Mutating a nanobody against the UPF0237 protein HMPREF0373_02512

The chemical problem at this site was how to cover a largely nonpolar patch while accommodating the polar groups around it. The target, UPF0237 protein HMPREF0373_02512 from Bacillota, presented a helix with small and greasy side chains, a neighbouring strand with backbone groups available for hydrogen bonding, and a loop carrying an aspartate. The binder was a 120-residue nanobody. All structures and binding effects described here were computed, and none was measured.

Target sequence: MRENTMEKTTDKTIITVVGKDTVGIIAKVCTYLASNSINVLDISQTIVQDFFNMMMIVDMSSSAKPFADCVKELEQLGEEIGVKIRCQREEIFDMMHRI

Starting nanobody: EVQLVESGGGLVQPGGSLRLSCTTSTSVSSLYLVGWYRQAPGKQRELVASILNNGRTEYADSMKGRFTISRDNARNTVFLEMNNLTTEDTAVYYCNAFRIYSSGKVEVYWGQGTQVTVSS

A model of the two together, with the target as the first chain:
């Protein structure tokens, strides 16, 4: 597949969540993603003792908000939870979307 | 659409135990995360415990050691076993679940809740 309209590109973003493991981190991040129509392409998480580390690859092409707004809101969510949330655009683009 | 139906609530004396059940209309193994929340009157809903699709569990600090979350895939049910209950545990308990579709879409579901009342 590689169907694309003239005005759409695949917008892959890496979200990392790191900090002391507290209950509800995954649920709160997933609630944000669902509310903003951000699709989850991959998730991995580990918990070692009290450290939580989660990496998500998401597709923001259907996002209800611009990337910069999502970054700020996710960083604020991290502060509320007590973890560090960072968002980074994936530098490597799918060759099918670079015509 | 996923339906979540809670059961097992009721009236219990302090020190007592209850087991709550959350039965899902789809395969429970297809849900990424299932959690139990509670809400006492006039308070915000708070997460009590959750279980990931890989079996990993998490508990709020105040429930640790007293509550146990578990999953039965054959019965499409997630349980919350609550022991040594106190009046502070009086609340409506809600089941919550997240589904991540193959497209990546994330959907959130809530049950209608079951009342737990701890009173002498």
């Amino acid at each position: 597949m590689r169907e694309n309209t003239m005005e759409k590109t695949t917008d892959k973003t890496i979200i990392t969540v790191v900090g002391k493991d507290t209950v509800g981190i995954i649920a709160k991040v997933c609630t944000y993603l669902a509310s903003n129509s951000i699709n989850v392409l991959d998730i991995s998480q580990t918990i070692v003792q009290d450290f939580f580390n989660m990496m998500m690859i998401v597709d923001m092409s259907s996002s209800a908000k611009p990337f910069a707004d999502c970054v700020k809101e996710l960083e604020q969510l991290g502060e509320e939870i007590g973890v560090k949330i960072r968002c980074q655009r994936e530098e490597i683009f799918d060759m099918m979307h670079r015509i | 659409e996923v339906q979540l139906v809670e059961s097992g609530g009721g009236l219990v004396q302090p020190g007592g135990s209850l087991r709550l059940s959350c039965t899902t209309s789809t395969s429970v193994s297809s849900l990424y995360l299932v959690g139990w929340y509670r809400q006492a009157p006039g308070k915000q809903r708070e997460l009590v415990a959750s279980i990931l699709n890989n079996g990993r569990t998490e508990y709020a600090d105040s429930m640790k050691g007293r509550f146990t979350i578990s999953r039965d895939n054959a019965r499409n049910t997630v349980f919350l076993e609550m022991n040594n209950l106190t009046t502070e545990d009086t609340a409506v308990y809600y089941c919550n679940a997240f589904r991540i579709y193959s497209s990546g879409k994330v959907e959130v579901y809530w049950g209608q809740g079951t009342q737990v009342t701890v009173s002498s």

Residues are numbered sequentially along each chain, without an antibody numbering scheme. In the starting model, the nanobody's CDR3 laid Phe98 against target Ala27, Cys30 and Thr31, Ile100 against target Val40, and Val106 against target Ala34 and Val40. Its Gly104 made a main-chain hydrogen bond with that same valine. From CDR1, Tyr32 met target Ile43 and Gln45, and Leu33 met target Ala27. CDR2 placed Leu52 on target Ile26, Arg56 on target Ile47 and Glu58 near target Asp21, while framework Leu47 covered target Val23.

Each mutant was made from, and compared with, the best design up to that point, called the parent sequence. Mutations always refer to the nanobody.

Mutant 1. Val106Ile, in CDR3, was predicted to stabilize the complex. Valine had rested on target Ala34 and Val40. Isoleucine kept those contacts and also reached Cys30 and Leu33 of the target helix. The extra methylene group probably filled more of the nonpolar space between helix and strand, while preserving the branching next to the backbone. This mutant became the parent sequence.

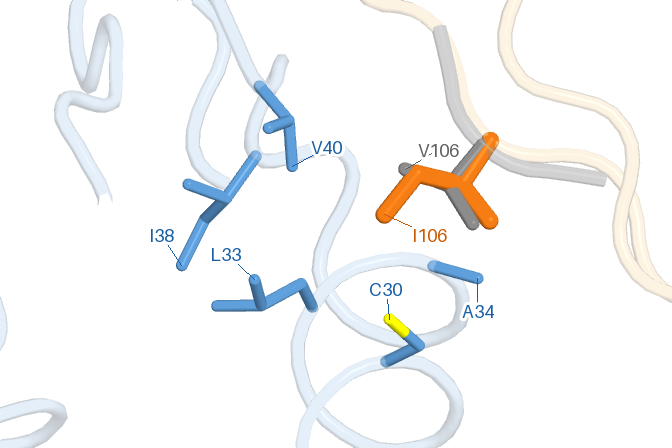
Val106Ile, with the old side chain in gray, the new one in orange, and target Cys30, Leu33, Ala34, Ile38 and Val40 in blue. Throughout, dashed lines are the polar contacts of just the one model drawn; the text follows the consensus of the predictions, so the two can differ.

Mutant 2. Tyr32Phe in CDR1 and Ile100Leu in CDR3 were together predicted to destabilize the complex. The ring at position 32 traded its contact with target Ile43 for one with Cys30. In the parent sequence, Ile100 had only grazed target Val40 and Ile43, and leucine grazed Val40 alone. Nanobody Ile106 also lost its contact with target Leu33. The hydrophobic side chains seemed to fit together less well, although this pair could not show which mutation was responsible. Neither was kept.

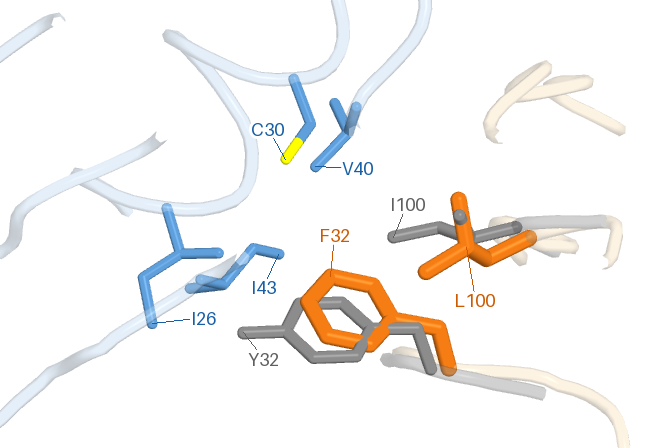
Tyr32Phe and Ile100Leu beside target Ile26, Cys30, Val40 and Ile43.

Mutant 3. Asn53Ser, in CDR2, was predicted to leave the stability of the complex about the same. Neither asparagine nor serine made lasting contact with the target, so exchanging one small polar group for another presumably had little to act on. The parent sequence retained Asn53.

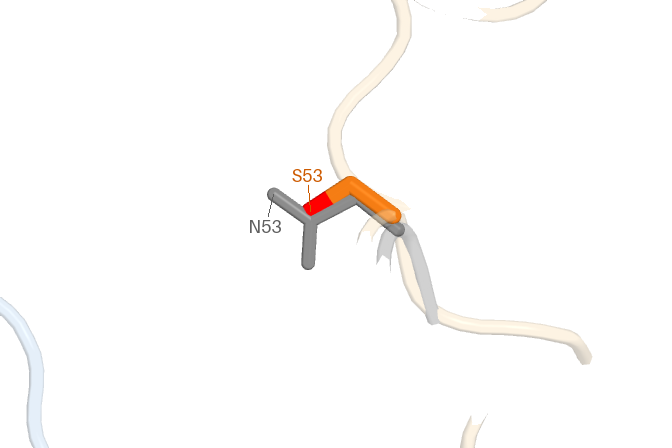
Asn53Ser, with no target residue near enough to be drawn.

Mutant 4. Tyr32Asp, in CDR1, was predicted to destabilize the complex severely. Tyrosine had lain against target Ile43, but with aspartate no reliable binding arrangement emerged, so there were no new contacts to interpret. A likely reason was that a short, charged side chain could not replace the ring's nonpolar surface and would be costly to strip of water beside an isoleucine. Tyr32 stayed.

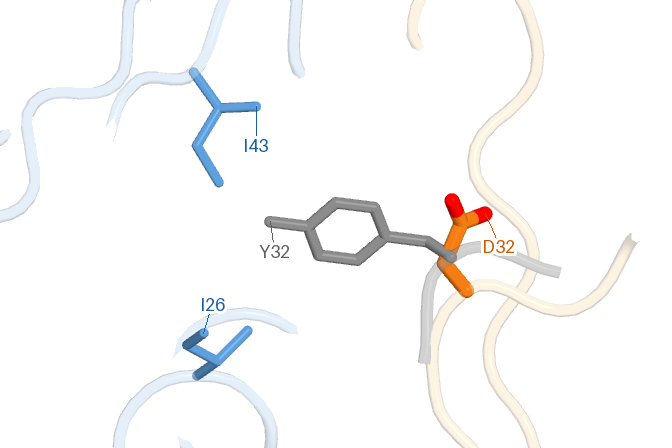
Tyr32Asp shown with target Ile26 and Ile43.

Mutant 5. For Tyr32Phe on its own, the prediction was essentially no change in stability. Phenylalanine maintained the contact with target Ile43 and added one with Ile26. Set beside the aspartate result, this suggested that the ring mattered and its hydroxyl was dispensable. It also pointed to Ile100Leu, alone or in combination, as the trouble in mutant 2. The parent sequence was unchanged.

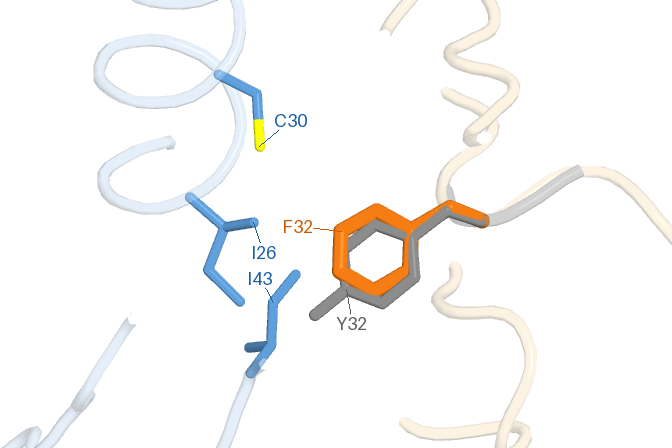
Tyr32Phe next to target Ile26, Cys30 and Ile43.

Mutant 6. Combining Leu52Thr in CDR2 with Phe98Leu in CDR3 was predicted to destabilize the complex. Leu52 had covered target Ile26, whereas the shorter, more polar threonine had no consistent partner. Phe98 had sat firmly on target Ala27, Cys30 and Thr31, which leucine only brushed. Both mutations thus withdrew nonpolar surface from the helix, a plausible cause of the loss, though their shares could not be separated. Both were discarded.

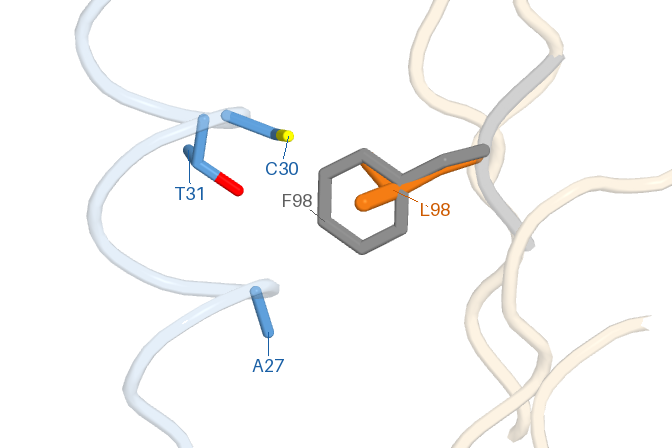
Phe98Leu against target Ala27, Cys30 and Thr31.

Mutant 7. A large predicted destabilization followed from Ile100Arg and Ile106Glu, both in CDR3. Ile100 had lightly touched target Val40 and Ile43, and Ile106 had nestled among target Cys30, Leu33, Ala34 and Val40. The mutant could not be placed on the target with confidence. Those target side chains offered nothing to compensate a buried charge, which probably explained the result, but either mutation could have dominated. The isoleucines were retained.

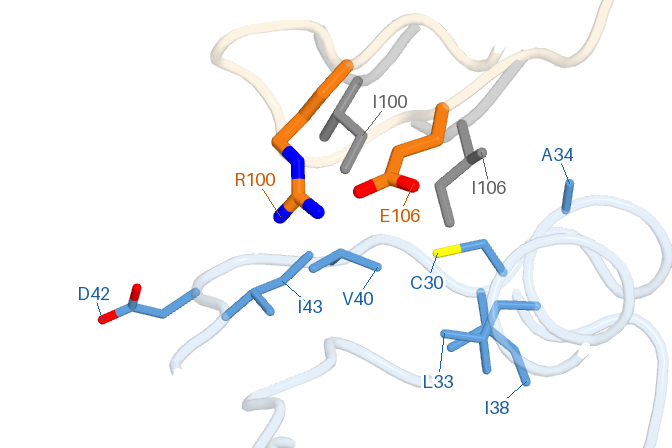
Ile106Glu and Ile100Arg, with the mutant laid onto the parent's pose, near target Cys30, Leu33, Ala34, Ile38, Val40, Asp42 and Ile43.

Mutant 8. Tyr101Gly and Ser103Asn, also in CDR3, were jointly predicted to stabilize the complex. Position 101 made no persistent target contact as either tyrosine or glycine. Ser103 had skimmed target Asn39 and Leu41, and asparagine skimmed only Asn39. These contacts did not explain the gain. Glycine and asparagine are both common in turns, so the loop may have adopted its bound shape more easily, but neither mutation could be credited alone. Both joined Ile106 in the new parent sequence.

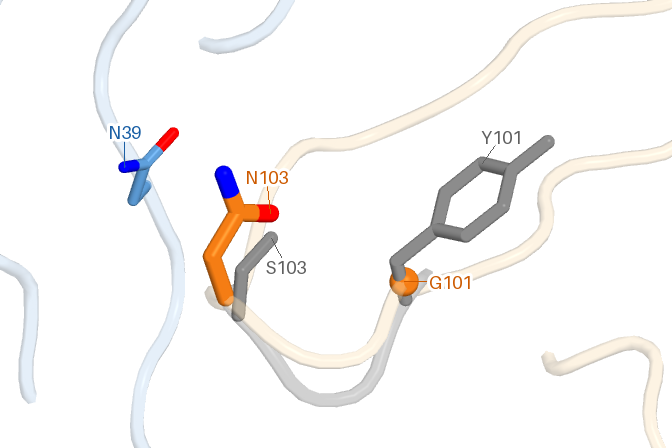
Ser103Asn and Tyr101Gly with target Asn39.

Mutant 9. With Glu58Asn and Tyr59Met in CDR2, the complex was predicted to be about as stable as before. Glu58 had held its negative charge near that of target Asp21. Asparagine instead formed a hydrogen bond to Asp21 and leaned on target Val23. Methionine at 59, like tyrosine, made only glancing contact with Val23. The apparent repair brought no net benefit, perhaps because water already softened the repulsion. The pair was not adopted.

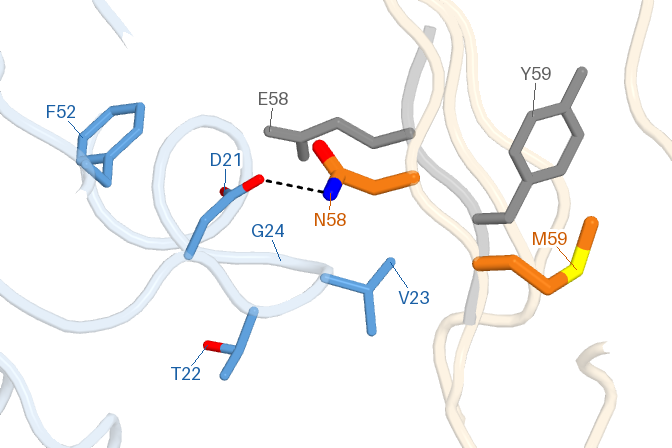
Glu58Asn and Tyr59Met alongside target Asp21, Thr22, Val23, Gly24 and Phe52.

Mutant 10. Leu52Ile in CDR2, paired with Gly104Ile in CDR3, was predicted to destabilize the complex strongly. Position 52 still lay against target Ile26. Position 104, however, lost its main-chain hydrogen bond to target Val40 and made only slight contact with Asn39 and Val40. Elsewhere, nanobody Glu58 gained a hydrogen bond to the backbone of target Gly24, and Ile100 settled onto Val40. The local changes made position 104 the likelier culprit, without clearing Leu52Ile. Neither went forward.

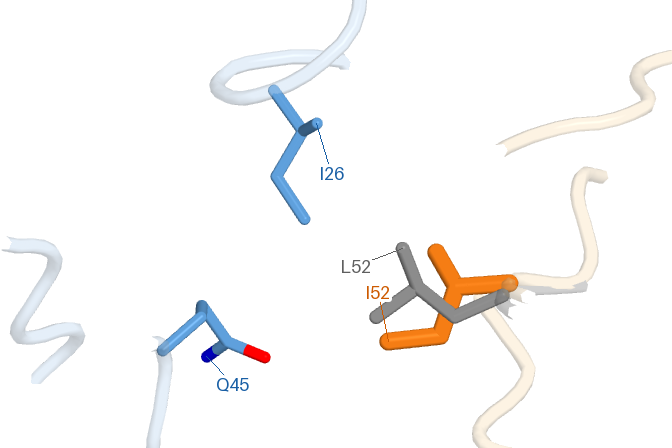
Leu52Ile beside target Ile26 and Gln45.

Mutant 11. Asn53Ser, now made in the updated parent sequence, was predicted to have no appreciable effect on stability. As before, neither side chain engaged the target in a sustained way. The changes in CDR3 had apparently given this CDR2 position no new role, and Asn53 remained.

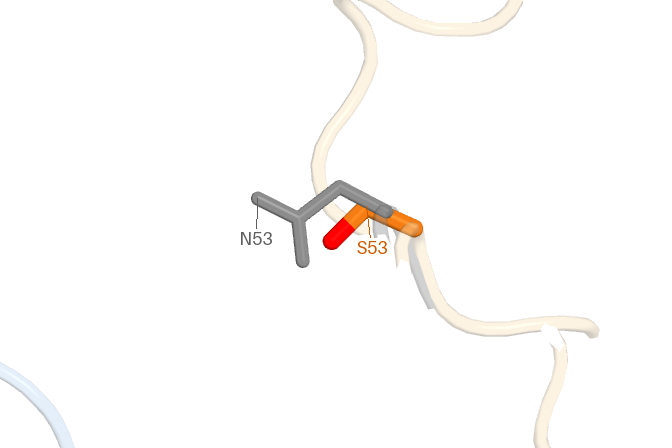
Asn53Ser in the updated parent sequence, with no target residue within drawing range.

Mutant 12. Phe98Pro, in CDR3, was predicted to destabilize the complex greatly. Phenylalanine had covered target Ala27 and Cys30. The mutant was modelled in a different orientation, with proline against target Met55, so this contact belonged to another binding mode altogether. Proline removed the aromatic ring, and it also restricts the backbone and lacks an amide hydrogen. Any of these could have undone the original fit. Phe98 was kept.

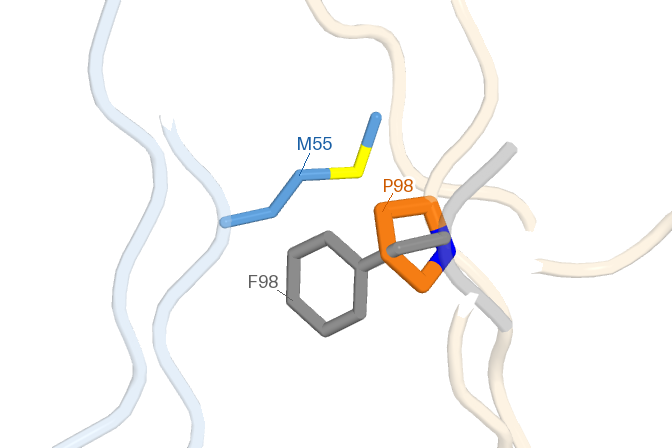
Phe98Pro with target Met55, with the parent nanobody laid onto the mutant's pose.

Mutant 13. The CDR3 pair Phe98Glu and Lys105Arg produced a large predicted destabilization of the complex. In the parent sequence, Phe98 lay on target Ala27 and Cys30, while Lys105 just reached target Asn39. No trustworthy bound structure was obtained for the mutant. Lysine to arginine conserved the charge at a marginal contact, so suspicion fell mainly on the carboxylate replacing a ring on a nonpolar surface, though it was not tested alone. The pair was dropped.

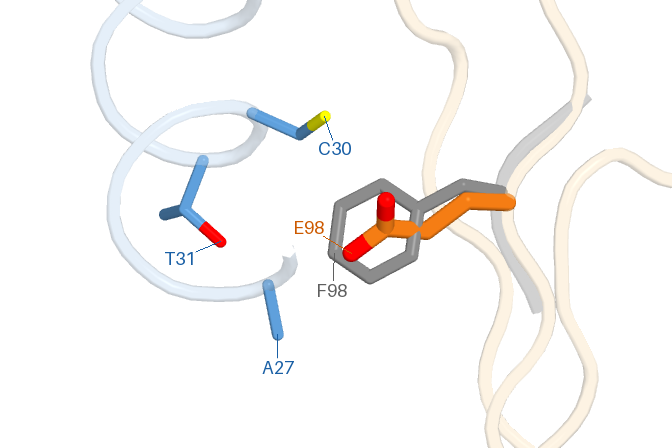
Phe98Glu, with the mutant laid onto the parent's pose, facing target Ala27, Cys30 and Thr31.

Mutant 14. Gly101Ala, in CDR3, was predicted neither to stabilize nor to destabilize the complex appreciably. Neither residue held a contact with the target. Farther away, nanobody Arg56 gained a salt bridge with target Asp21, and Glu58 a hydrogen bond to the backbone of target Gly24, without overall benefit. The tolerance of a methyl group suggested that the gain in mutant 8 did not depend on flexibility unique to glycine at 101. The parent sequence kept Gly101.

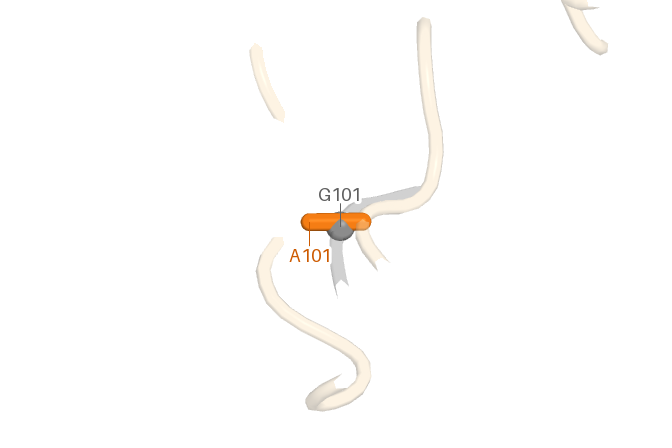
Gly101Ala, with no target residue close enough to appear.

Mutant 15. Gly104Glu, in CDR3, was predicted to destabilize the complex sharply. Glutamate preserved the main-chain hydrogen bond with target Val40 and added contact with target Leu41. Nanobody Glu58 also bonded to the backbone of target Gly24, and Ile100 closed onto target Ile43. Contacts alone therefore could not account for the loss. One possibility was that the loop needed a backbone conformation at 104 that is comfortable only without a side chain. Glycine stayed.

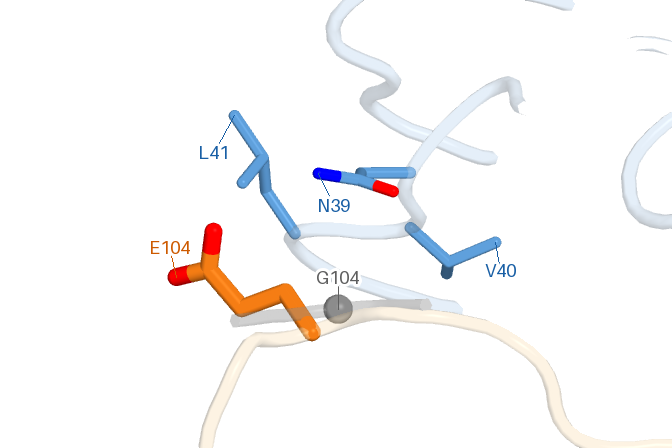
Gly104Glu next to target Asn39, Val40 and Leu41.

Mutant 16. Predicted stability hardly moved with Glu58Gln and Tyr59Phe in CDR2. Glutamine replaced the repulsion from target Asp21 with a hydrogen bond and rested against target Val23, much as asparagine had. Phenylalanine at 59 stayed at the fringe of Val23, like the tyrosine before it. A second neutral amide without a net gain suggested that this charge pairing was not limiting the complex. The parent sequence stood.

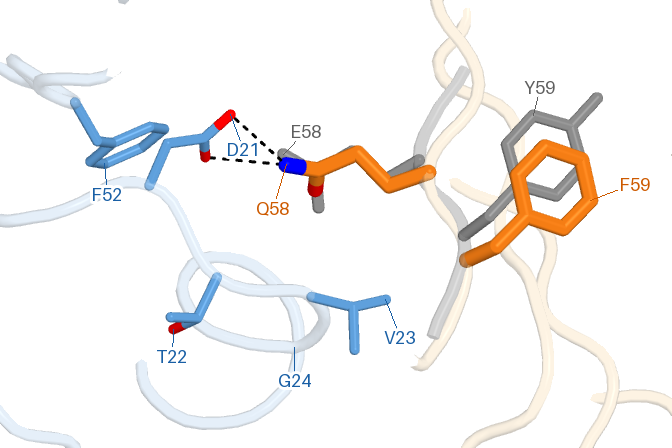
Glu58Gln and Tyr59Phe with target Asp21, Thr22, Val23, Gly24 and Phe52.

Mutant 17. Tyr59Phe in CDR2 together with Gly104Arg in CDR3 was predicted to destabilize the complex. Position 59 still only brushed target Val23, though nanobody Glu58 now lay against that valine. Arginine kept the main-chain bond to target Val40, rested on Val40 and Leu41, and added a hydrogen bond to the Leu41 backbone. Since Phe59 had been tolerated in mutant 16, losing the glycine was the more probable cause. Arginine's extra interactions may have made this loss smaller than glutamate's. Neither mutation was retained.

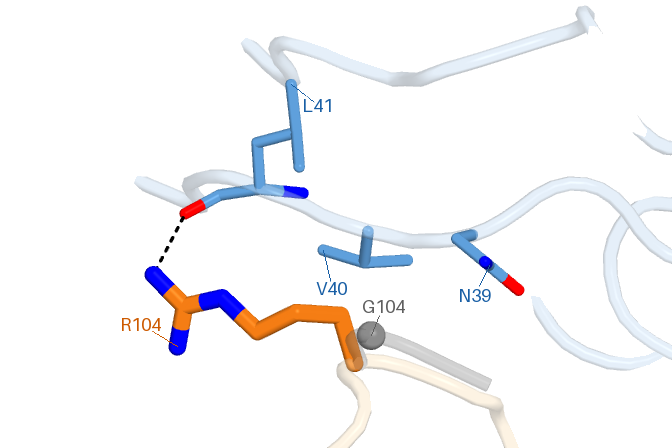
Gly104Arg beside target Asn39, Val40 and Leu41.

Mutant 18. Gly104Leu, in CDR3, was predicted to destabilize the complex heavily. The main-chain hydrogen bond with target Val40 survived, and leucine added no firm contact of its own. Nanobody Arg56 formed a salt bridge with target Asp21, and Glu58 bonded to the target's Gly24 backbone, so again the contacts offered no explanation. With nonpolar and charged replacements both faring poorly, backbone strain or crowding seemed a better inference than charge. Gly104 remained.

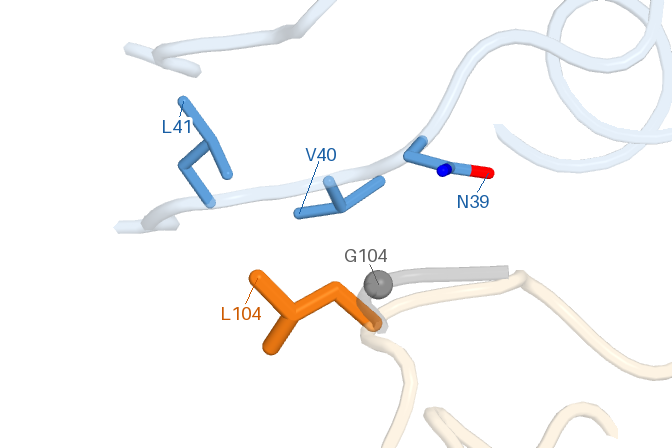
Gly104Leu shown with target Asn39, Val40 and Leu41.

The best design overall was mutant 8, carrying Val106Ile, Tyr101Gly and Ser103Asn. It was predicted to form a more stable complex than the starting nanobody, and its interface was modelled with confidence.

Final nanobody: EVQLVESGGGLVQPGGSLRLSCTTSTSVSSLYLVGWYRQAPGKQRELVASILNNGRTEYADSMKGRFTISRDNARNTVFLEMNNLTTEDTAVYYCNAFRIGSNGKIEVYWGQGTQVTVSS

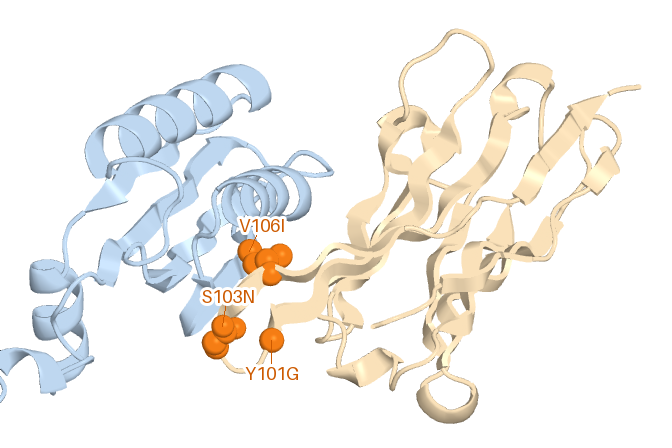
The whole final complex, with the target in pale blue, the nanobody in pale orange, and side chains that differ from the start as orange spheres.

For this target, the predictions favored well-fitted nonpolar side chains over the helix and adjacent strand. In the nanobody, that meant isoleucine at 106 to span target Cys30, Leu33, Ala34 and Val40, phenylalanine at 98 over target Ala27 and Cys30, and an aromatic ring at 32, either tyrosine or phenylalanine, against target Ile43. They also favored glycine at 104, bonded through its backbone to target Val40. Keeping Leu52 and Ile100 looked prudent, although both were changed only in pairs, and the same caution applied to crediting Gly101 or Asn103. Nanobody Leu33, Leu47 and Arg56 contributed modelled contacts but were never varied.

The predictions argued against charges on the nonpolar patch, smaller side chains or proline at 98, and every side chain tried at 104, even those that added contacts. The substitutions at 53, 58 and 59 made little difference, and new polar bonds around target Asp21 and Gly24 never came with a net gain. What the predictions favored most consistently was close hydrophobic coverage of the helix, with the glycine at the strand edge left in place.